Engineer: The target is a bacterial cysteine-rich CPCC domain-containing protein.

Target sequence: MVEFQRAQANGRFYCDCCGYNTLNEKPNGTYQICTTCFWEDDPIQKDDPNYKGGANQVSLNQAKKNFAEFGACERDMIKNVQKVHKSDIRNPKYKIE

Starting nanobody, numbered sequentially along its chain: QGQLVESGGGLVQPGGSLRLSCADAGSTFDINYMAWYRQAPGKERELVARIIDPSSIRYADFVKGRFTISRDNAKSTLYLQMNSLKPEDTAMYYCARPGSDYSPAYQYWGQGTRVTVSA

The predicted pose of the binder on its target:
Amino acid sequence: MVEFQRAQANGRFYCDCCGYNTLNEKPNGTYQICTTCFWEDDPIQKDDPNYKGGANQVSLNQAKKNFAEFGACERDMIKNVQKVHKSDIRNPKYKIE
Amino acid sequence: QGQLVESGGGLVQPGGSLRLSCADAGSTFDINYMAWYRQAPGKERELVARIIDPSSIRYADFVKGRFTISRDNAKSTLYLQMNSLKPEDTAMYYCARPGSDYSPAYQYWGQGTRVTVSA
């Protein structure tokens, strides 16, 4: 409990796809993979949110819609994602589209 | 955590094949996903393939069925079978995996194995 709360309080970074603070580094093209939605931080798709076919088959904008619909960035990643933790914080500026 | 050591690179003619291996001395090989990345001179490192298990594999679009990623958890080894090689596949190939704590960042990277495809 205490370790979990401290990790959240230590300013973890928001995933661009799901908005939850699941990342250990600022996602500026780092190849990190969010455990909650399985989005990979691809530098090309970071710079162009409509770009398809990078590390993720769908664009970032489509991945956000996918996460809202079925809980993962892509359908074939559903079995790999983890549930949102109770202590996770969502980016207050998070928006789809 | 262990070291990742790639092998199997080399010089091959267009249309040829190579099988890359990545040995992981770590005790947590089978816990999480693993991946192959490549980097050509002057280019950004890019995903080639990622595997969690045989039903959860991602290939980059440029692979187009030519490469096959696999893992052998009993041998703690990741493989990349590369067929129909093209000059554009010339790059340093790295294996990577996250740490055992399910960290989102790839914590362990190999030193790489060089693949050169030329006539």

Analyst: Every structure and every effect on binding here comes from computation rather than experiment.

Engineer: Assuming the Ser56Asn candidate were built, would it beat the starting nanobody at binding the target?

Analyst: Most likely, yes, by prediction. In CDR2, serine hydrogen-bonds to target Lys79, while asparagine bonds to target Asn80, perhaps because its amide reaches farther. Binder Ala105 gains packing against target Gln32, though binder Ile52 leaves Asn80 and binder Ser55 loses a hydrogen bond to Lys79. This candidate becomes the template, the design that further replacements build on.

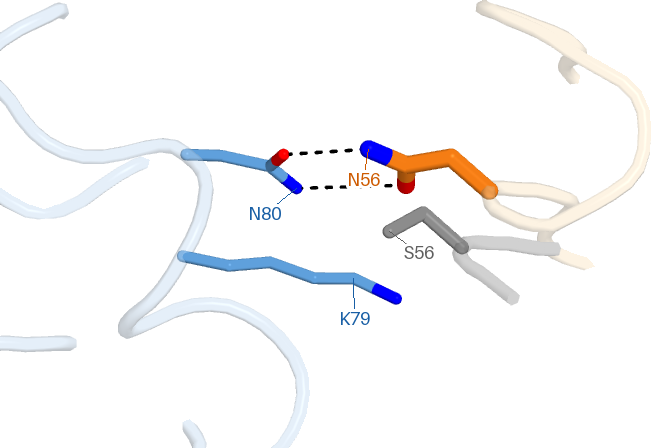
Ser56Asn beside target Lys79 and Asn80, with the old side chain gray, the new one orange and target residues blue. Each close-up shows one of several predicted models, with close polar atoms joined by dashes; the description keeps to bonds found in a majority of the models.

Engineer: Is Asn56Leu expected to enhance or reduce affinity?

Analyst: It's expected to reduce it sharply. Leucine is close to asparagine in size but has no amide to bond with target Asn80, and the candidate has no reliable modelled placement. That suggests polarity matters here. The template keeps Asn56.

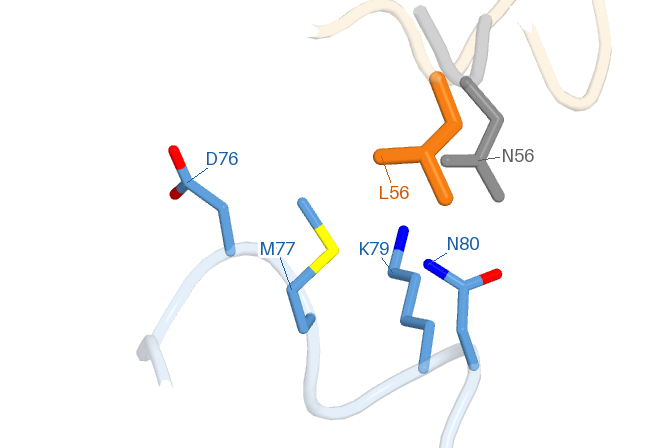
Asn56Leu with target Asp76, Met77, Lys79 and Asn80.

Engineer: Would you classify binding after Arg58Gln as increased, decreased or unchanged?

Analyst: Greatly decreased, in the prediction. This CDR2 arginine forms a salt bridge with target Glu74, lies against target Gln57 and hydrogen-bonds to the backbone of target Ala55. Glutamine is shorter and neutral, so it probably can't span those partners, though its own position is uncertain.

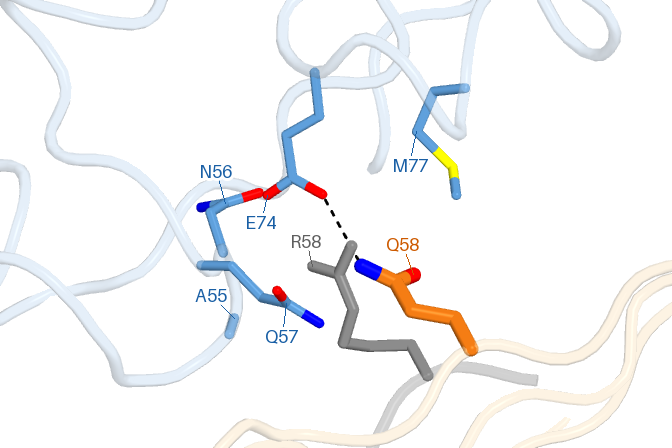
Arg58Gln among target Ala55, Gln57 and Glu74.

Engineer: Does Arg58Tyr cost us anything in binding?

Analyst: Yes, much of the predicted binding goes, and no convincing complex emerges. A tyrosine ring could in principle rest against target Gln57, but it offers no positive charge to target Glu74.

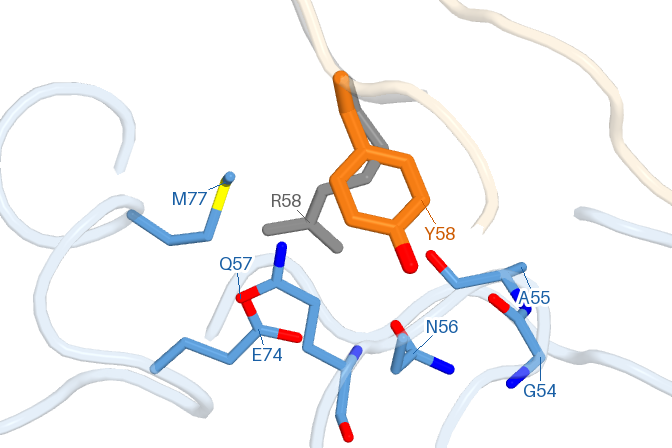
Arg58Tyr laid onto the template's pose, near target Ala55, Gln57 and Glu74.

Engineer: What happens to affinity when Tyr106Ser is introduced?

Analyst: Computed affinity falls steeply. Binder Tyr106, in CDR3, rests against target Tyr31. With serine, the binder's placement becomes unreliable, plausibly because so small a side chain can't cover the target's aromatic ring.

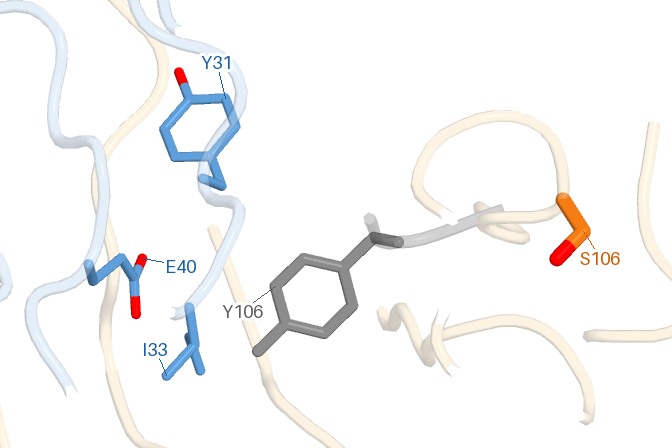
Tyr106Ser overlaid on the template's pose, with target Tyr31, Ile33 and Glu40.

Engineer: If the Arg58His candidate were built, would it bind better than the template?

Analyst: Probably not; it's predicted to fall far short, with no well-defined binding arrangement. Histidine is mostly uncharged at neutral pH and lacks arginine's length, so it seems a poor link between target Glu74 and the target backbone at Ala55.

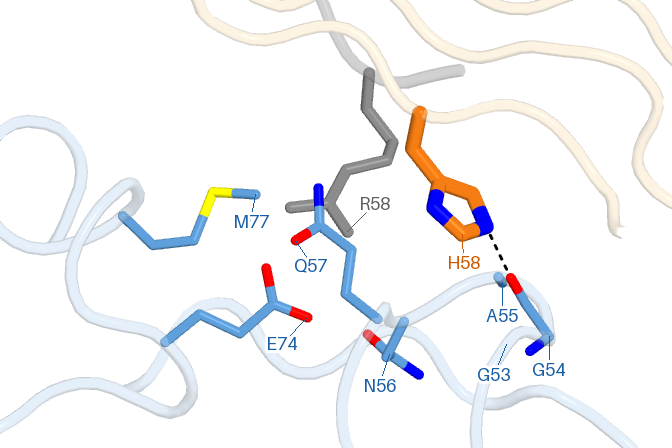
Arg58His alongside target Ala55, Gln57, Glu74 and Met77.

Engineer: Should we expect Pro104Ser to enhance affinity or reduce it?

Analyst: A reduction is expected. In CDR3, Pro104 nestles against target Leu23 and Asn24, and its backbone hydrogen-bonds to that of target Ile33. Serine only grazes target Asn24, Gln32 and Ile33, and binder Trp109 loses its packing with target Tyr31. Proline's ring probably both fills space and holds the loop in shape for the backbone bond.

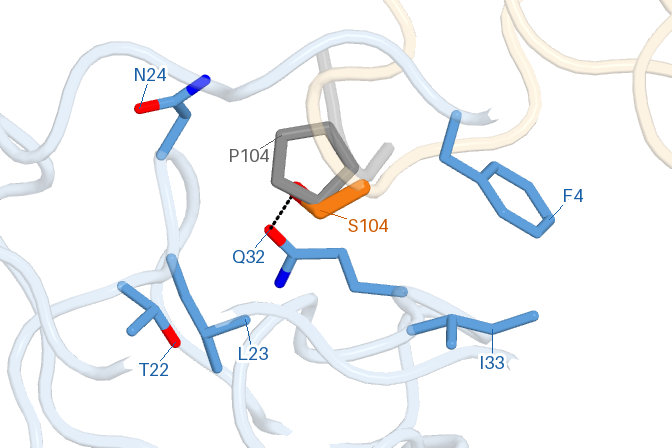
Pro104Ser with target Leu23, Asn24, Gln32 and Ile33.

Engineer: How would you classify binding with Arg58Lys: increased, decreased or unchanged?

Analyst: Predicted binding is heavily decreased, and the modelled complex is too uncertain to read. Lysine keeps the positive charge, so charge alone appears insufficient. Arginine's flat guanidinium group donates hydrogen bonds in several directions, which may let it engage target Glu74 and Ala55 together.

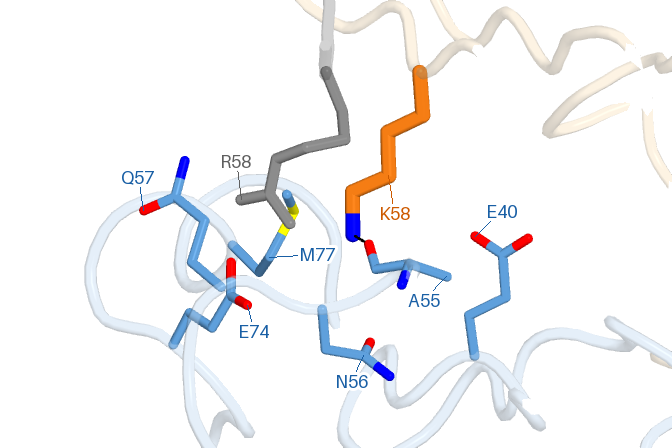
Arg58Lys near target Glu40, Ala55, Gln57 and Glu74.

Engineer: Is there any cost to binding from Asn56Tyr?

Analyst: Yes, a large predicted one. The amide that bonds to target Asn80 gives way to a bulky ring, and the binder finds no dependable fit. Together with the leucine result, this suggests the position favors a compact polar group.

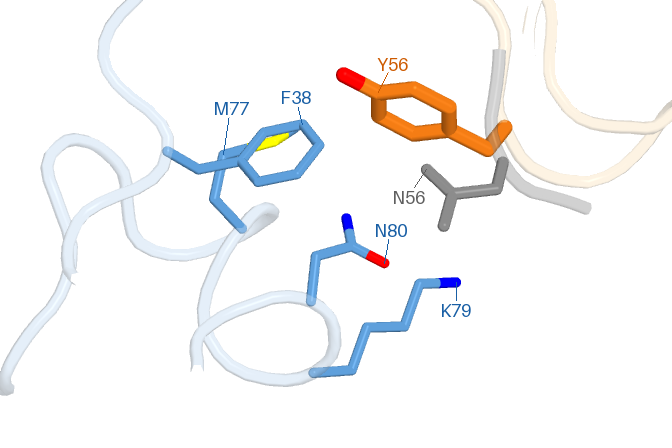
Asn56Tyr beside target Phe38, Met77, Lys79 and Asn80.

Engineer: What does Ser103His do to affinity?

Analyst: Predicted affinity holds about steady. Serine at this CDR3 position hydrogen-bonds to target Asn24, whereas histidine merely brushes it, so that bond appears dispensable. With no clear gain, the template retains serine.

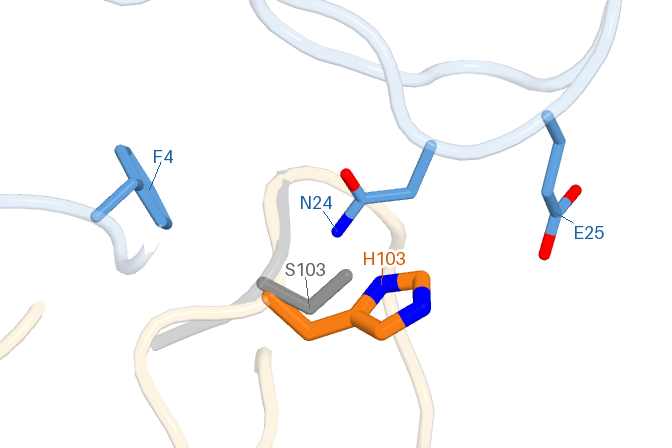
Ser103His with target Phe4, Asn24 and Glu25.

Engineer: Supposing Arg50Tyr were built, would it outdo the template at binding?

Analyst: Probably not; the prediction puts it far behind. Binder Arg50, in CDR2, lies against target Ile33 and forms a salt bridge with target Glu40. Tyrosine has surface for packing but no charge to pair with the glutamate, which may be why no credible docked structure results.

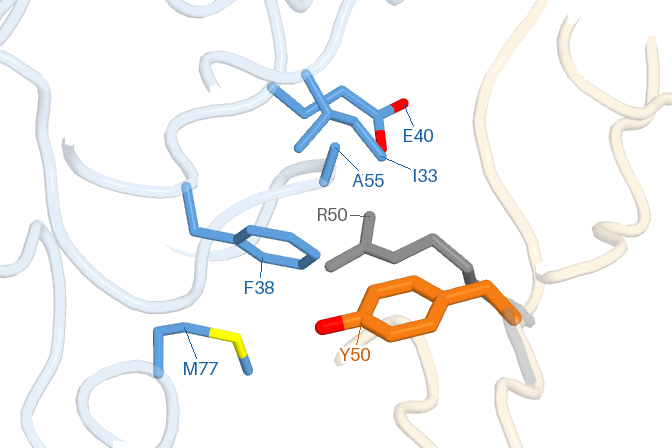
Arg50Tyr placed onto the template's pose, among target Ile33, Phe38 and Glu40.

Engineer: Is Arg50Gly expected to be affinity-enhancing or affinity-reducing?

Analyst: It's expected to be strongly reducing. Glycine leaves no side chain for either target Ile33 or Glu40, and it may also loosen the binder's backbone. Where this candidate would sit is unresolved.

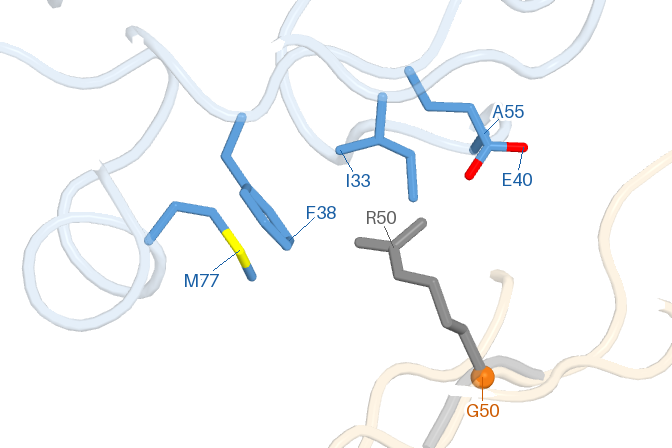
Arg50Gly superimposed on the template's pose, with target Ile33, Phe38 and Glu40.

Engineer: Classify binding after Tyr106Arg as increased, decreased or unchanged.

Analyst: Decreased, as modelled. Arginine gives up the packing against target Tyr31 and finds no lasting partner, and the binder shifts. Binder Pro104 now meets target Thr35, while binder Ala105 touches target Leu23 and forms a backbone hydrogen bond with target Ile33. However, binder Arg50 loses target Ile33 and Glu40, and binder Ser55 loses its backbone hydrogen bond with target Lys79. The tyrosine ring thus seems to help position CDR2 as well as its own loop.

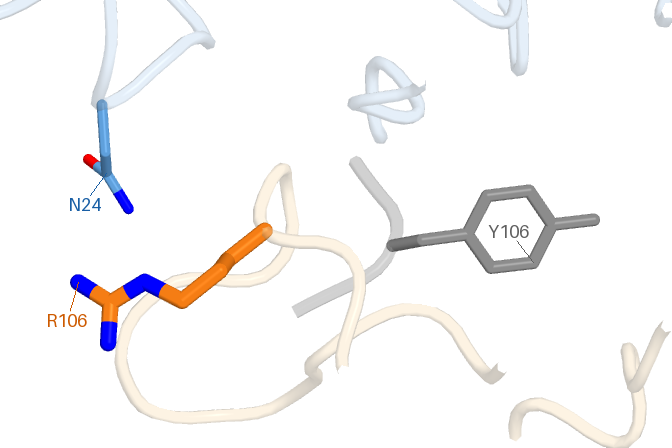
Tyr106Arg near target Asn24, with the template laid onto the candidate's pose.

Engineer: Does Pro104Glu cost us any binding?

Analyst: Yes, predicted binding drops. Glutamate only skims target Asn24, without proline's packing against target Leu23 or its backbone bond to target Ile33. As with serine, a more flexible polar residue seems unable to stand in for the ring.

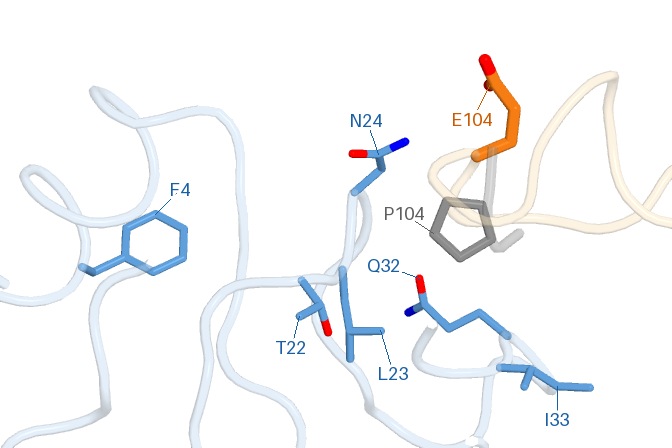
Pro104Glu among target Phe4, Leu23, Asn24 and Ile33.

Engineer: What happens to affinity with Arg58Ser in the binder?

Analyst: It falls a long way in the prediction, and the binder has no trustworthy orientation. Serine is presumably too short to reproduce arginine's contacts with target Ala55, Gln57 and Glu74, and it can't form a salt bridge. Arg58 stays in the template.

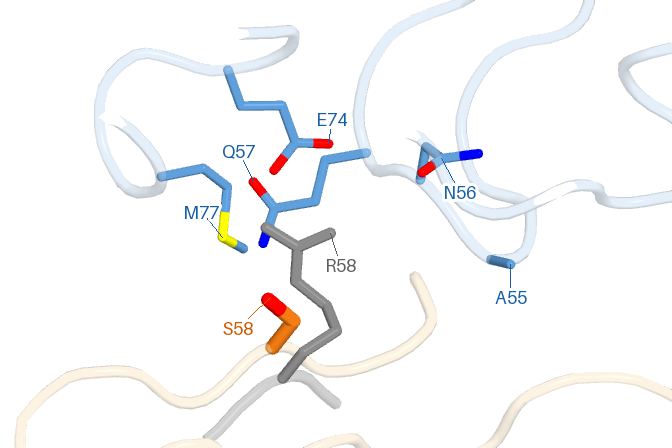
Arg58Ser beside target Ala55, Gln57 and Glu74.

Engineer: Assuming Ser103Arg were built, would it beat the template at binding?

Analyst: Probably not; it's computed to be far weaker. The hydrogen bond to target Asn24 goes, and the new arginine sits close to target Arg12. Since histidine gives up the same bond without an evident penalty, repulsion between positive charges is the likelier cause.

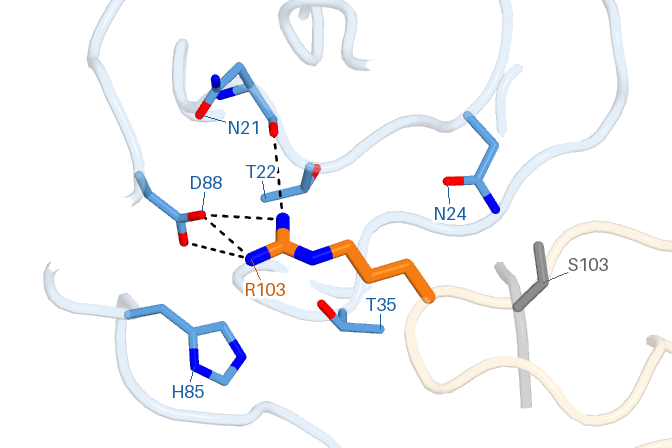
Ser103Arg with target Asn21, Thr22, Asn24 and Thr35, the template overlaid on the candidate's pose.

Engineer: Would you expect Arg50His to enhance or reduce affinity?

Analyst: The expectation is a severe reduction, with no clear bound arrangement. Histidine probably lacks the charge and reach to pair with target Glu40 while lying against target Ile33. Loss of that salt bridge would fit the tyrosine and glycine results too.

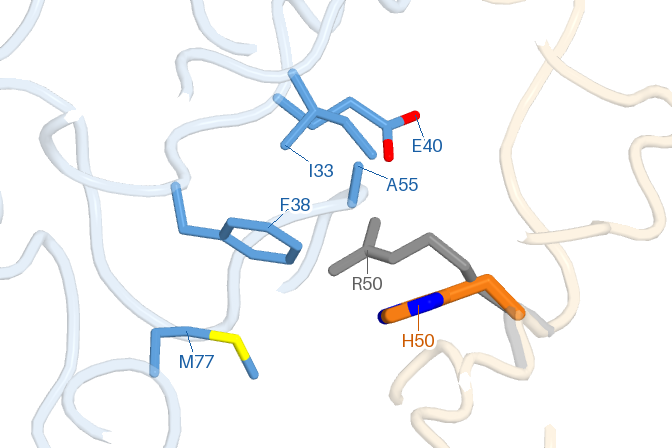
Arg50His laid onto the template's pose, near target Ile33, Phe38 and Glu40.

Engineer: Would you class binding with Tyr102Gly as increased, decreased or unchanged?

Analyst: Greatly increased, by prediction. This CDR3 tyrosine has no consistent contact with the target, and glycine only lightly touches target Val2, Phe4 and Thr35. New packing appears elsewhere: binder Ile31 against target Val2, and binder Tyr33 and Ile52 against target Met1. Removing the ring may make room for the target's N-terminus, or glycine may let the loop bend differently; the contacts don't distinguish the two. This candidate becomes the template.

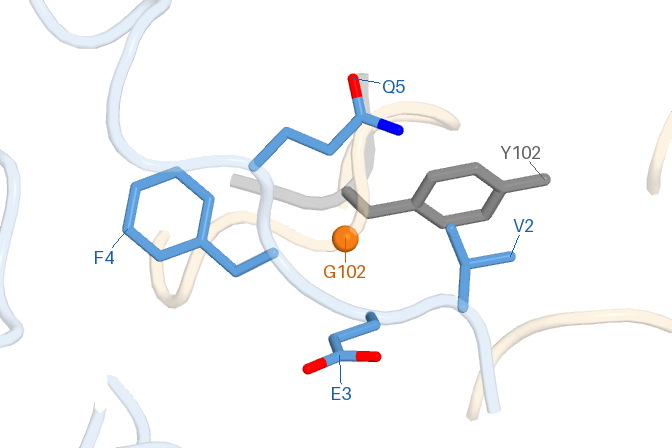
Tyr102Gly beside target Val2, Glu3, Phe4 and Gln5.

Engineer: Which design comes out best overall?

Analyst: Ser56Asn+Tyr102Gly. It's predicted to bind far better than the starting nanobody, though confidence in its modelled interface is only moderate.

Its sequence is: QGQLVESGGGLVQPGGSLRLSCADAGSTFDINYMAWYRQAPGKERELVARIIDPSNIRYADFVKGRFTISRDNAKSTLYLQMNSLKPEDTAMYYCARPGSDGSPAYQYWGQGTRVTVSA

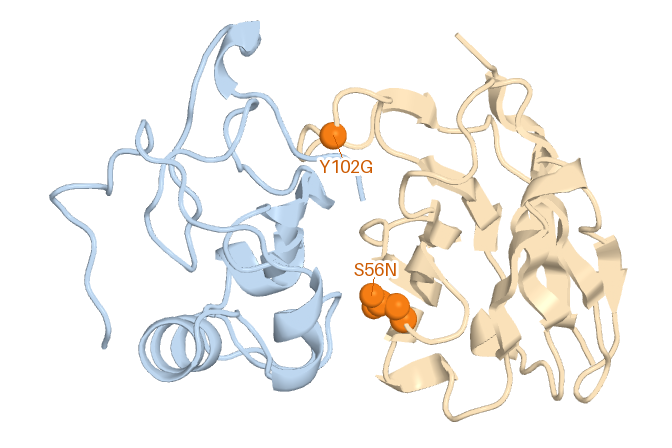
The whole final complex, with the target pale blue, the binder pale orange and the Ser56Asn+Tyr102Gly positions shown as orange spheres.

Engineer: What does this target want from a binder?

Analyst: The predictions favor arginine at binder positions 50 and 58, where it combines packing with salt bridges to target Glu40 and Glu74, respectively. Every alternative tried there fares far worse, even lysine at 58. Binder position 56 favors a compact polar side chain, with asparagine bonding to target Asn80 and leucine and tyrosine best avoided.

In CDR3, they favor proline at 104, against target Leu23 and Asn24 and backbone-bonded to target Ile33, and tyrosine at 106, against target Tyr31. Serine and the charged residues tried at those positions weaken predicted binding. Binder Tyr33 in CDR1 and the framework's Tyr37, Arg45 and Trp109 also line the interface, but no candidate tests them.

Binder position 103 accepts serine or histidine, while the predictions argue against a full positive charge there, near target Arg12. At binder position 102 they favor glycine over bulky tyrosine, apparently because it lets other binder residues pack against target Met1 and Val2.